# Reshaping a helical minibinder against an anti-sigma-factor antagonist

The target is an anti-sigma-factor antagonist from Ectothiorhodospiraceae, or possibly one domain of it: MSRAGGKQAQLESTGEAGRFQLSGDLSFETVPGLWAEAERLFRGSGDVELDLGAVARTDSAGLALLVALTRRAAQHDQAIRFCHFPEQLRAMARLSGLADFLQLAPEKA

The starting design is a 78-residue minibinder: MSEEEVRELFFYFFILLEVLESGPDEKVFEEVEEIGEKMREIFSEEPTDDEDIKIAIMLFVELMEAVFENLKRRRRRR

This is the structural model for those sequences.
Amino acid sequence: MSRAGGKQAQLESTGEAGRFQLSGDLSFETVPGLWAEAERLFRGSGDVELDLGAVARTDSAGLALLVALTRRAAQHDQAIRFCHFPEQLRAMARLSGLADFLQLAPEKA
Amino acid sequence: MSEEEVRELFFYFFILLEVLESGPDEKVFEEVEEIGEKMREIFSEEPTDDEDIKIAIMLFVELMEAVFENLKRRRRRR
Repeated sequence: MSRAGGKQAQLESTGEAGRFQLSGDLSFETVPGLWAEAERLFRGSGDVELDLGAVARTDSAGLALLVALTRRAAQHDQAIRFCHFPEQLRAMARLSGLADFLQLAPEKA
Repeated sequence: MSEEEVRELFFYFFILLEVLESGPDEKVFEEVEEIGEKMREIFSEEPTDDEDIKIAIMLFVELMEAVFENLKRRRRRR
């Protein structure tokens, strides 16, 4: 469980190295805590894969979180990939022109 | 800066996205610039000691910088 007060979100390891899951509501209230968890969990992780399939709701604060995580990964020579990108978040990224910035490499080879 | 002011910045950004859905035109760019100016005025206030608010402000700034750079790129292509 998490804090009282209604809105919840969680970032946690899936049990596989470098793989994490983000769940719940991404909003102004939850995003600062998620950032702090990412700094803790991604430290020393190598490349990161973040699964967004359990995100229930998101707004511009969620987009802001993903932008910041991508910049942080670059600062630490880390690759980060997002999986199961929610449609609402994908739409916001495209409208703001950030889809390429947030995009995982389209193809390896 | 208060928690309510930071929440208002994110609300203005959400409105900005809805305006961008209307399609690119001169008024969209003008509204984006006005919203950005209001945000800069809010940032000129004294910083907060609340760590969660500090993080929210940082995240907002990074998002807005990315959005403005993309809008400038689109404007040049026209």

The site is largely helical and hydrophobic. Target Phe28, Pro32 and Trp35 lie on one side, Ser60 to Ala68 run through the middle, and Met92, Leu95 and Leu98 lie on the other side. The binder covers it with helices 1 and 3, forming salt bridges to target Glu29 and Arg71.

Every structure and every shift in binding described here is computed, not measured. Each design modifies the parent, the best design up to that point.

## Design 1

A56L, in helix 3, increases predicted affinity. Binder Ala56 touched only target Phe28, while leucine also reaches Pro32, probably filling hydrophobic space that a methyl group left open. Elsewhere, binder Phe13 and Glu62 gain contacts with target Leu63 and Ala68 respectively, and binder Phe10 loses a backbone hydrogen bond to target Ser60. This design becomes the parent.

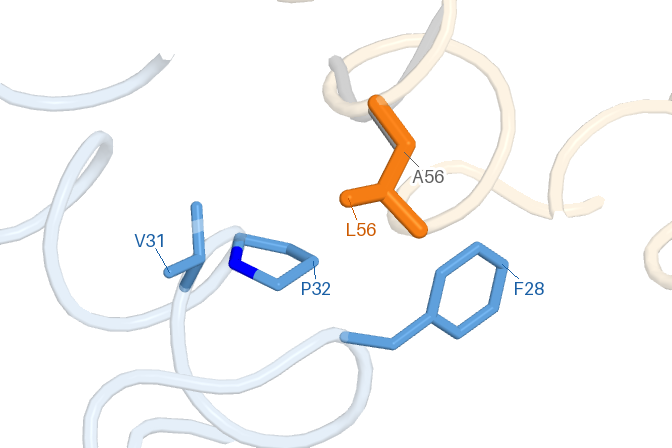
A56L beside target Phe28, Val31 and Pro32, with the old side chain gray, the new one orange and the target's residues blue. The close-ups each come from a single predicted structure, whose polar contacts are dashed; the text follows the consensus of the predictions, so the two can differ.

## Design 2

With F43L, E62A and A66E, predicted affinity increases. Binder Ala62 gives up the salt bridge to target Arg71 but still touches it and Ala68. Binder Glu66 takes up that bridge, trading alanine's contact with target Leu98 for Val67, Arg71 and Phe101. Position 43, in helix 2, stays off the interface. The acid may be better placed at 66, though no change is tested alone. All three carry forward.

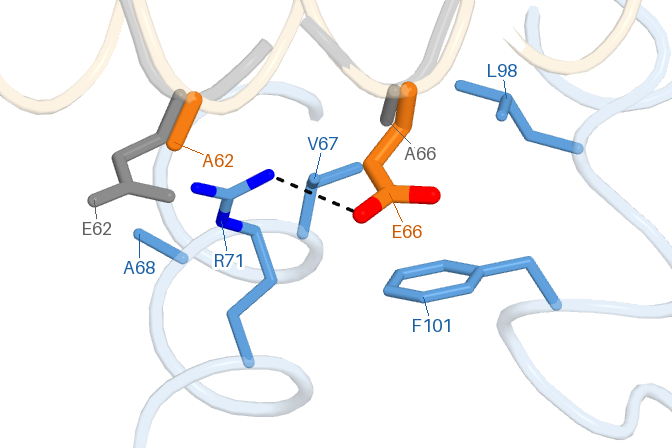
A66E and E62A with target Val67, Ala68, Arg71, Leu98 and Phe101.

## Design 3

F13M, in helix 1, decreases predicted affinity. The binder's phenylalanine lay against target Ser60 and Leu63, and methionine keeps only Ser60. Binder Leu17 and Val67 also lose touch with target Leu95 and Leu98 respectively. A broad, rigid ring seems to support this region better than a flexible chain. The parent stays.

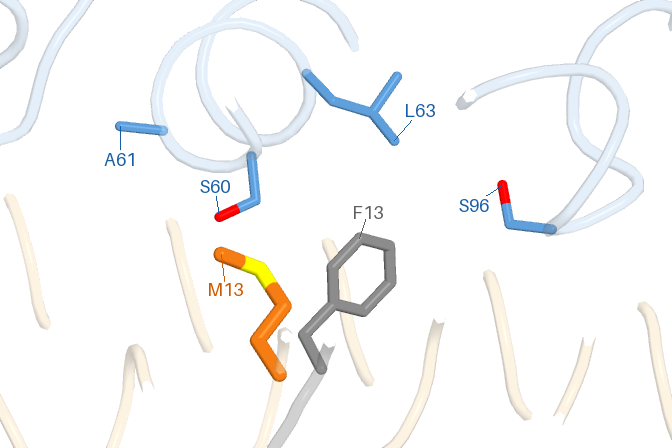
F13M near target Ser60, Ala61, Leu63 and Ser96.

## Design 4

Combining F13Y, A62Y and L63V brings a large decrease in predicted affinity. Binder Tyr13 loses its hold on target Ser60 and Leu63, perhaps because its hydroxyl fits poorly there. Binder Val63 keeps target Ala64 but swaps Leu63 for Val67, while binder Tyr62 has the same partners as alanine. Binder Leu17 also leaves target Leu95. Uncovering the target's Leu63 may explain part of the drop.

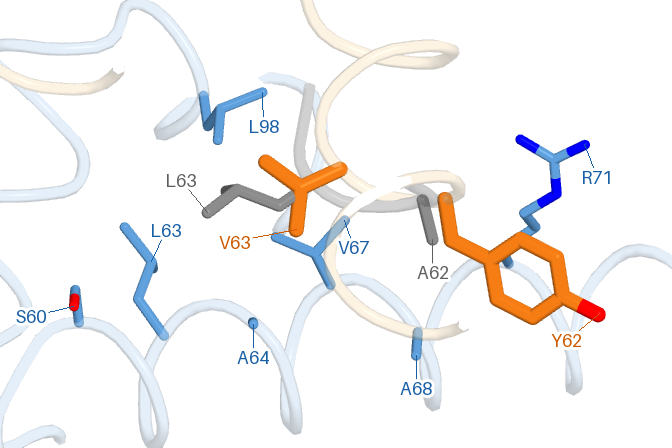
L63V and A62Y among target Ser60, Leu63, Ala64, Val67, Ala68, Arg71 and Leu98.

## Design 5

Predicted affinity decreases sharply with R7N, L56F, L59N and E66V. The complex cannot be modelled reliably, so only the parent's contacts offer clues. Binder Arg7 and Glu66 formed salt bridges that neutral replacements cannot make. Asn59 puts a polar group where the binder's leucine met target Trp35, Ala64 and Leu65, and binder Phe56 may crowd target Phe28.

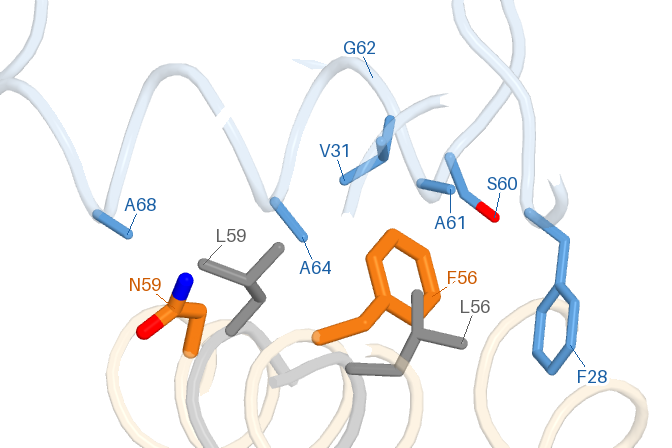
L59N and L56F laid onto the parent's pose, near target Phe28, Val31, Ser60, Ala61, Ala64 and Ala68.

## Design 6

E3N, L63F and E65Q together decrease predicted affinity. Binder Phe63 extends leucine's contacts to target Val67, Ser96 and Leu98, and binder Asn70 reaches Leu98 too. However, binder Gln65 reduces the salt bridge with target Arg71 to a hydrogen bond, Asn3 only grazes target Phe28, and Ala62 loses target Ala68. Wider contact evidently need not mean a better fit.

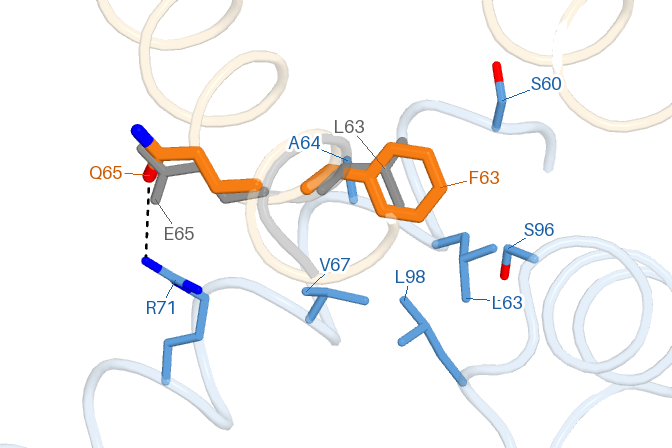
L63F and E65Q with target Leu63, Ala64, Val67, Arg71, Ser96 and Leu98.

## Design 7

F13Y, L20Y and E66D produce a steep decrease in predicted affinity, leaving the binder's placement uncertain. Binder Leu20 only brushed target Leu95 and Ser96. Aspartate keeps the charge at 66 but may be too short to serve target Arg71 and Phe101 as glutamate did. F13Y also appeared in design 4, making it a suspect, though never an isolated one.

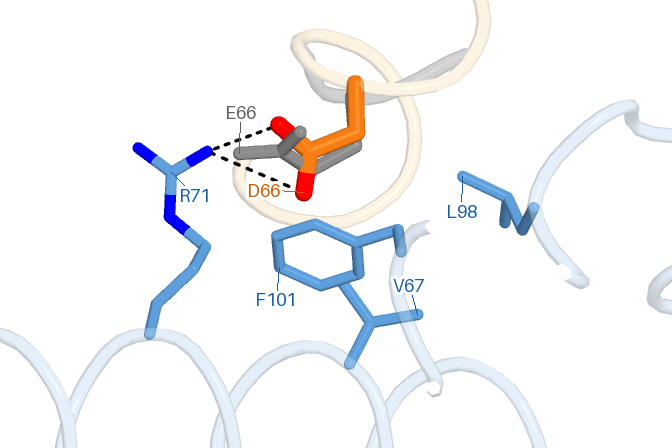
E66D beside target Val67, Arg71, Leu98 and Phe101.

## Design 8

For F10L, L59Y and R74K, predicted affinity decreases greatly. No dependable model of the complex emerges. In the parent, binder Phe10 spans target Phe28, Ser60, Ala61 and Ala64, a surface leucine may not cover. Tyrosine could be too bulky for binder Leu59's place beside target Trp35. Binder Arg74 had little contact to lose.

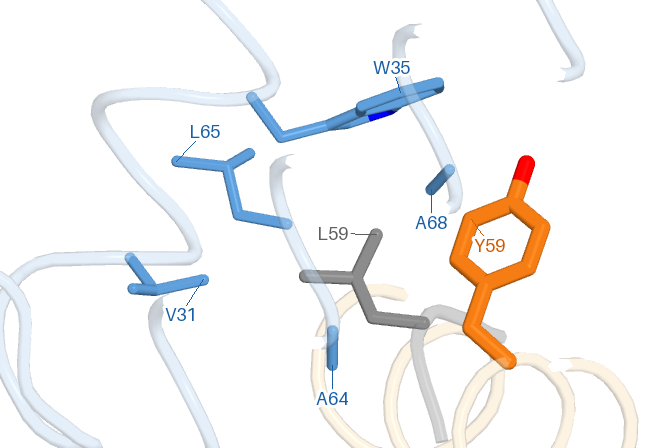
L59Y laid onto the parent's pose, among target Val31, Trp35, Ala64, Leu65 and Ala68.

## Design 9

S44A, I55T and N70A leave predicted affinity essentially unchanged. Binder Thr55, branched like isoleucine, still rests against target Pro32 and Trp35. Binder Ala70 touches target Gly97 without asparagine's hydrogen bond to its backbone, suggesting that bond is dispensable. Position 44 stays away from the target. The parent is retained.

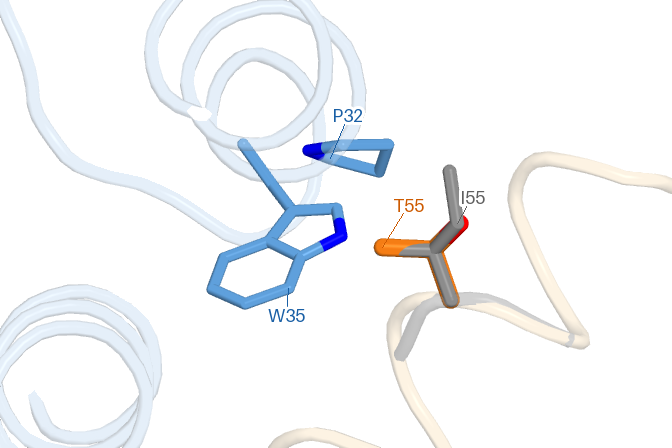
I55T against target Pro32 and Trp35.

## Design 10

Predicted affinity increases with E3R, E21K, I53V and N70A. Binder Arg3, Lys21 and Ala70 still touch target Phe28, Leu95 and Gly97 respectively, and position 53 makes no lasting contact. Binder Leu59 gains target Val31. These contacts do little to explain the result, although Arg3 may suit the nearby target Glu29 better than an acid did. This is the new parent.

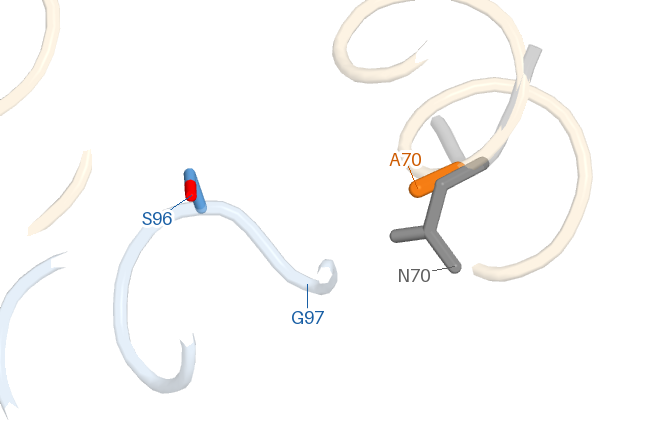
N70A next to target Ser96 and Gly97.

## Design 11

L17N, D52E, I55W and L63M make no real difference to predicted affinity. Binder Asn17 keeps target Leu95 but loses Met92 and Ser96, while binder Trp55 adds target Ala36 and binder Phe13 picks up target Ser96. Binder Glu52 and Met63 keep their predecessors' partners. Gains and losses may cancel, and nothing carries forward.

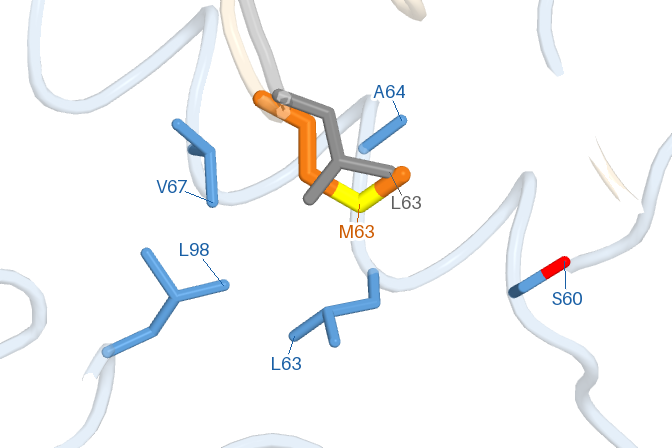
L63M among target Ser60, Leu63, Ala64, Val67 and Leu98.

## Design 12

With L17Y, D52E, I55T and E66K comes a large decrease in predicted affinity. The binding arrangement is unresolved. D52E and I55T each appeared in a neutral design, which points toward the other changes. Binder Lys66 would put a positive charge beside target Arg71, and Tyr17 may overfill leucine's place by target Met92 and Leu95.

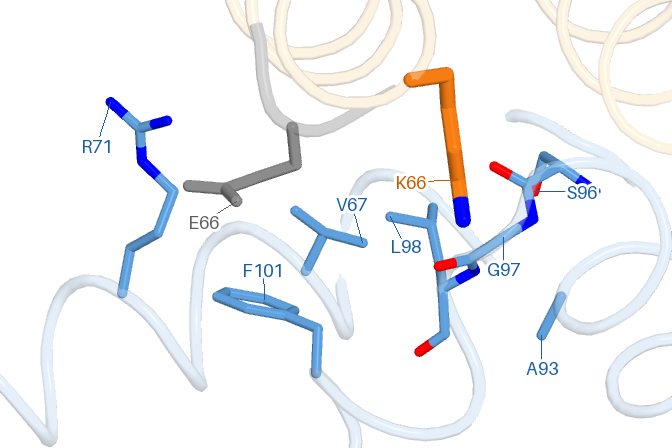
E66K laid onto the parent's pose, near target Val67, Arg71, Ser96, Leu98 and Phe101.

## Design 13

L17E, L63S and E66K decrease predicted affinity heavily, and the model cannot place the binder with confidence. The charge reversal beside target Arg71 recurs. Binder Glu17 would also bring an acid to target Met92 and Leu95, and binder Ser63 would remove hydrophobic cover from target Leu63 and Ala64. Any of these could contribute.

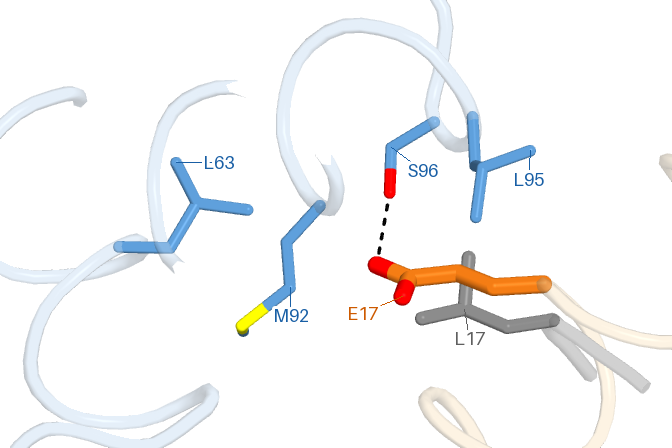
L17E near target Leu63, Met92, Leu95 and Ser96.

## Design 14

Predicted affinity decreases steeply under R7K, L59W and A70K. There is no trustworthy complex to inspect. Tryptophan may not fit where binder Leu59 met target Val31 and Trp35. Binder Lys7 keeps the charge facing target Glu29 but lacks arginine's flat end group, and Lys70 adds length and charge beside target Gly97.

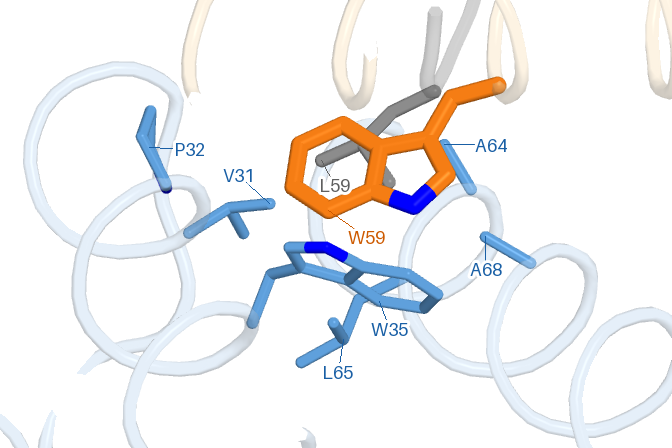
L59W among target Val31, Pro32, Trp35, Ala64, Leu65 and Ala68.

## Design 15

R3H, L17N and D52L give a large decrease in predicted affinity, with no settled binding geometry. In the parent, these positions touch target Phe28, the patch around Leu95, and Pro32 respectively. L17N was tolerated in design 11, so either its companions there compensated or the changes at 3 and 52 matter here.

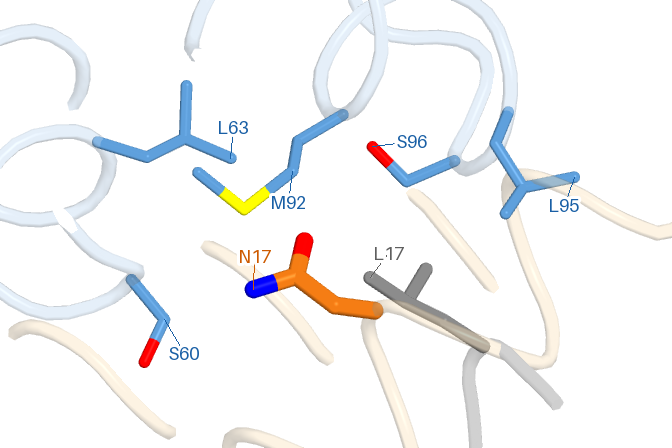
L17N laid onto the parent's pose, near target Ser60, Leu63, Met92, Leu95 and Ser96.

## Design 16

F14E, P24Y and I55T increase predicted affinity. Neither binder Phe14 nor Pro24 engaged the target consistently. Now Glu14, in helix 1, touches and hydrogen-bonds to target Ser60, while Tyr24, in a loop, hydrogen-bonds to the backbone of target Leu95. Binder Thr55 keeps target Pro32 and Trp35. The new polar contacts are a plausible source of the gain, and all three changes enter the parent.

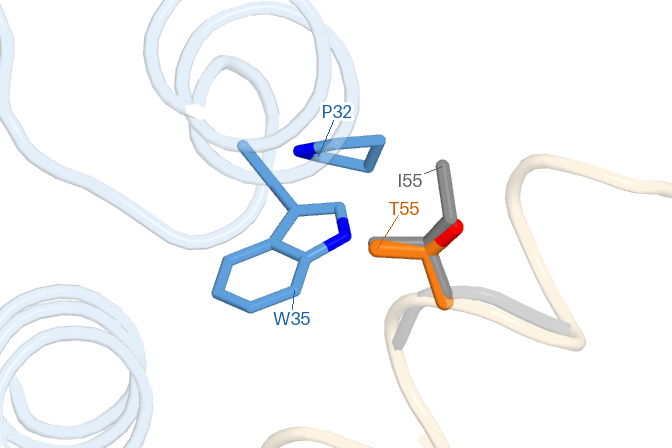
I55T alongside target Pro32 and Trp35.

## Design 17

R74M leaves predicted affinity about level. The binder's arginine only skimmed target Arg94 and Leu95, and methionine only skims Gly97. This end of helix 3 appears to contribute little, and the parent stands.

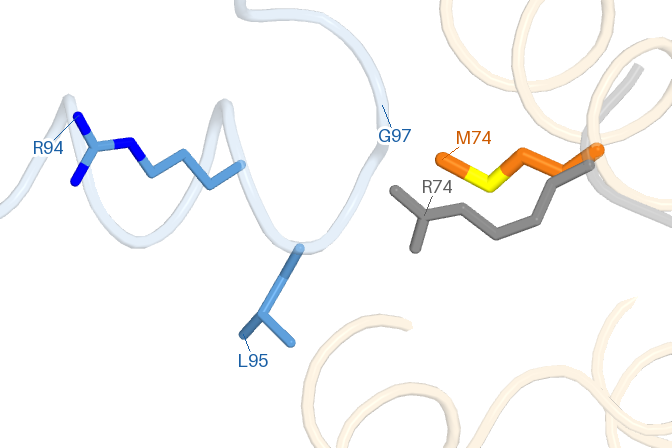
R74M near target Arg94, Leu95 and Gly97.

## What the target wants

Design 16 is the best overall, with a confidently modelled interface and much higher predicted affinity than the start. Its sequence is: MSREEVRELFFYFEILLEVLKSGYDEKVFEEVEEIGEKMREILSEEPTDDEDVKTLIMLFVALMEEVFEALKRRRRRR

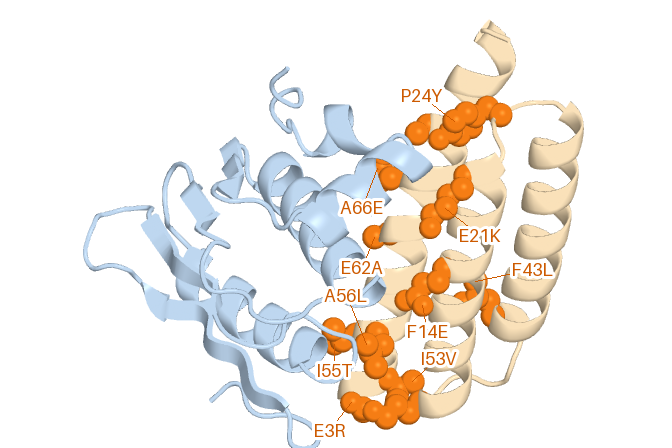
The final complex, with the target pale blue, the binder pale orange and side chains that differ from the start as orange spheres.

The predictions favor a hydrophobic center with well-matched side chains. The clearest evidence, from single changes, supports binder Leu56 against target Phe28 and Pro32, and binder Phe13 against target Ser60 and Leu63. Grouped changes suggest keeping binder Phe10, Leu59 and a leucine-sized residue at 63, with Leu17 a reasonable choice facing target Met92 and Leu95.

Around that center, they favor binder Glu65 and Glu66 beside target Arg71, Arg7 beside target Glu29, and hydrogen bonds from Glu14 and Tyr24 to target Ser60 and the Leu95 backbone. Small alanines serve at binder 62 and 70, while 55 and 74 look permissive.

The changes to avoid, with the caveat that most came in groups, are methionine or tyrosine at binder 13, polar or aromatic residues at 59, valine or serine at 63, and anything that shortens, neutralizes or reverses the acid at 66.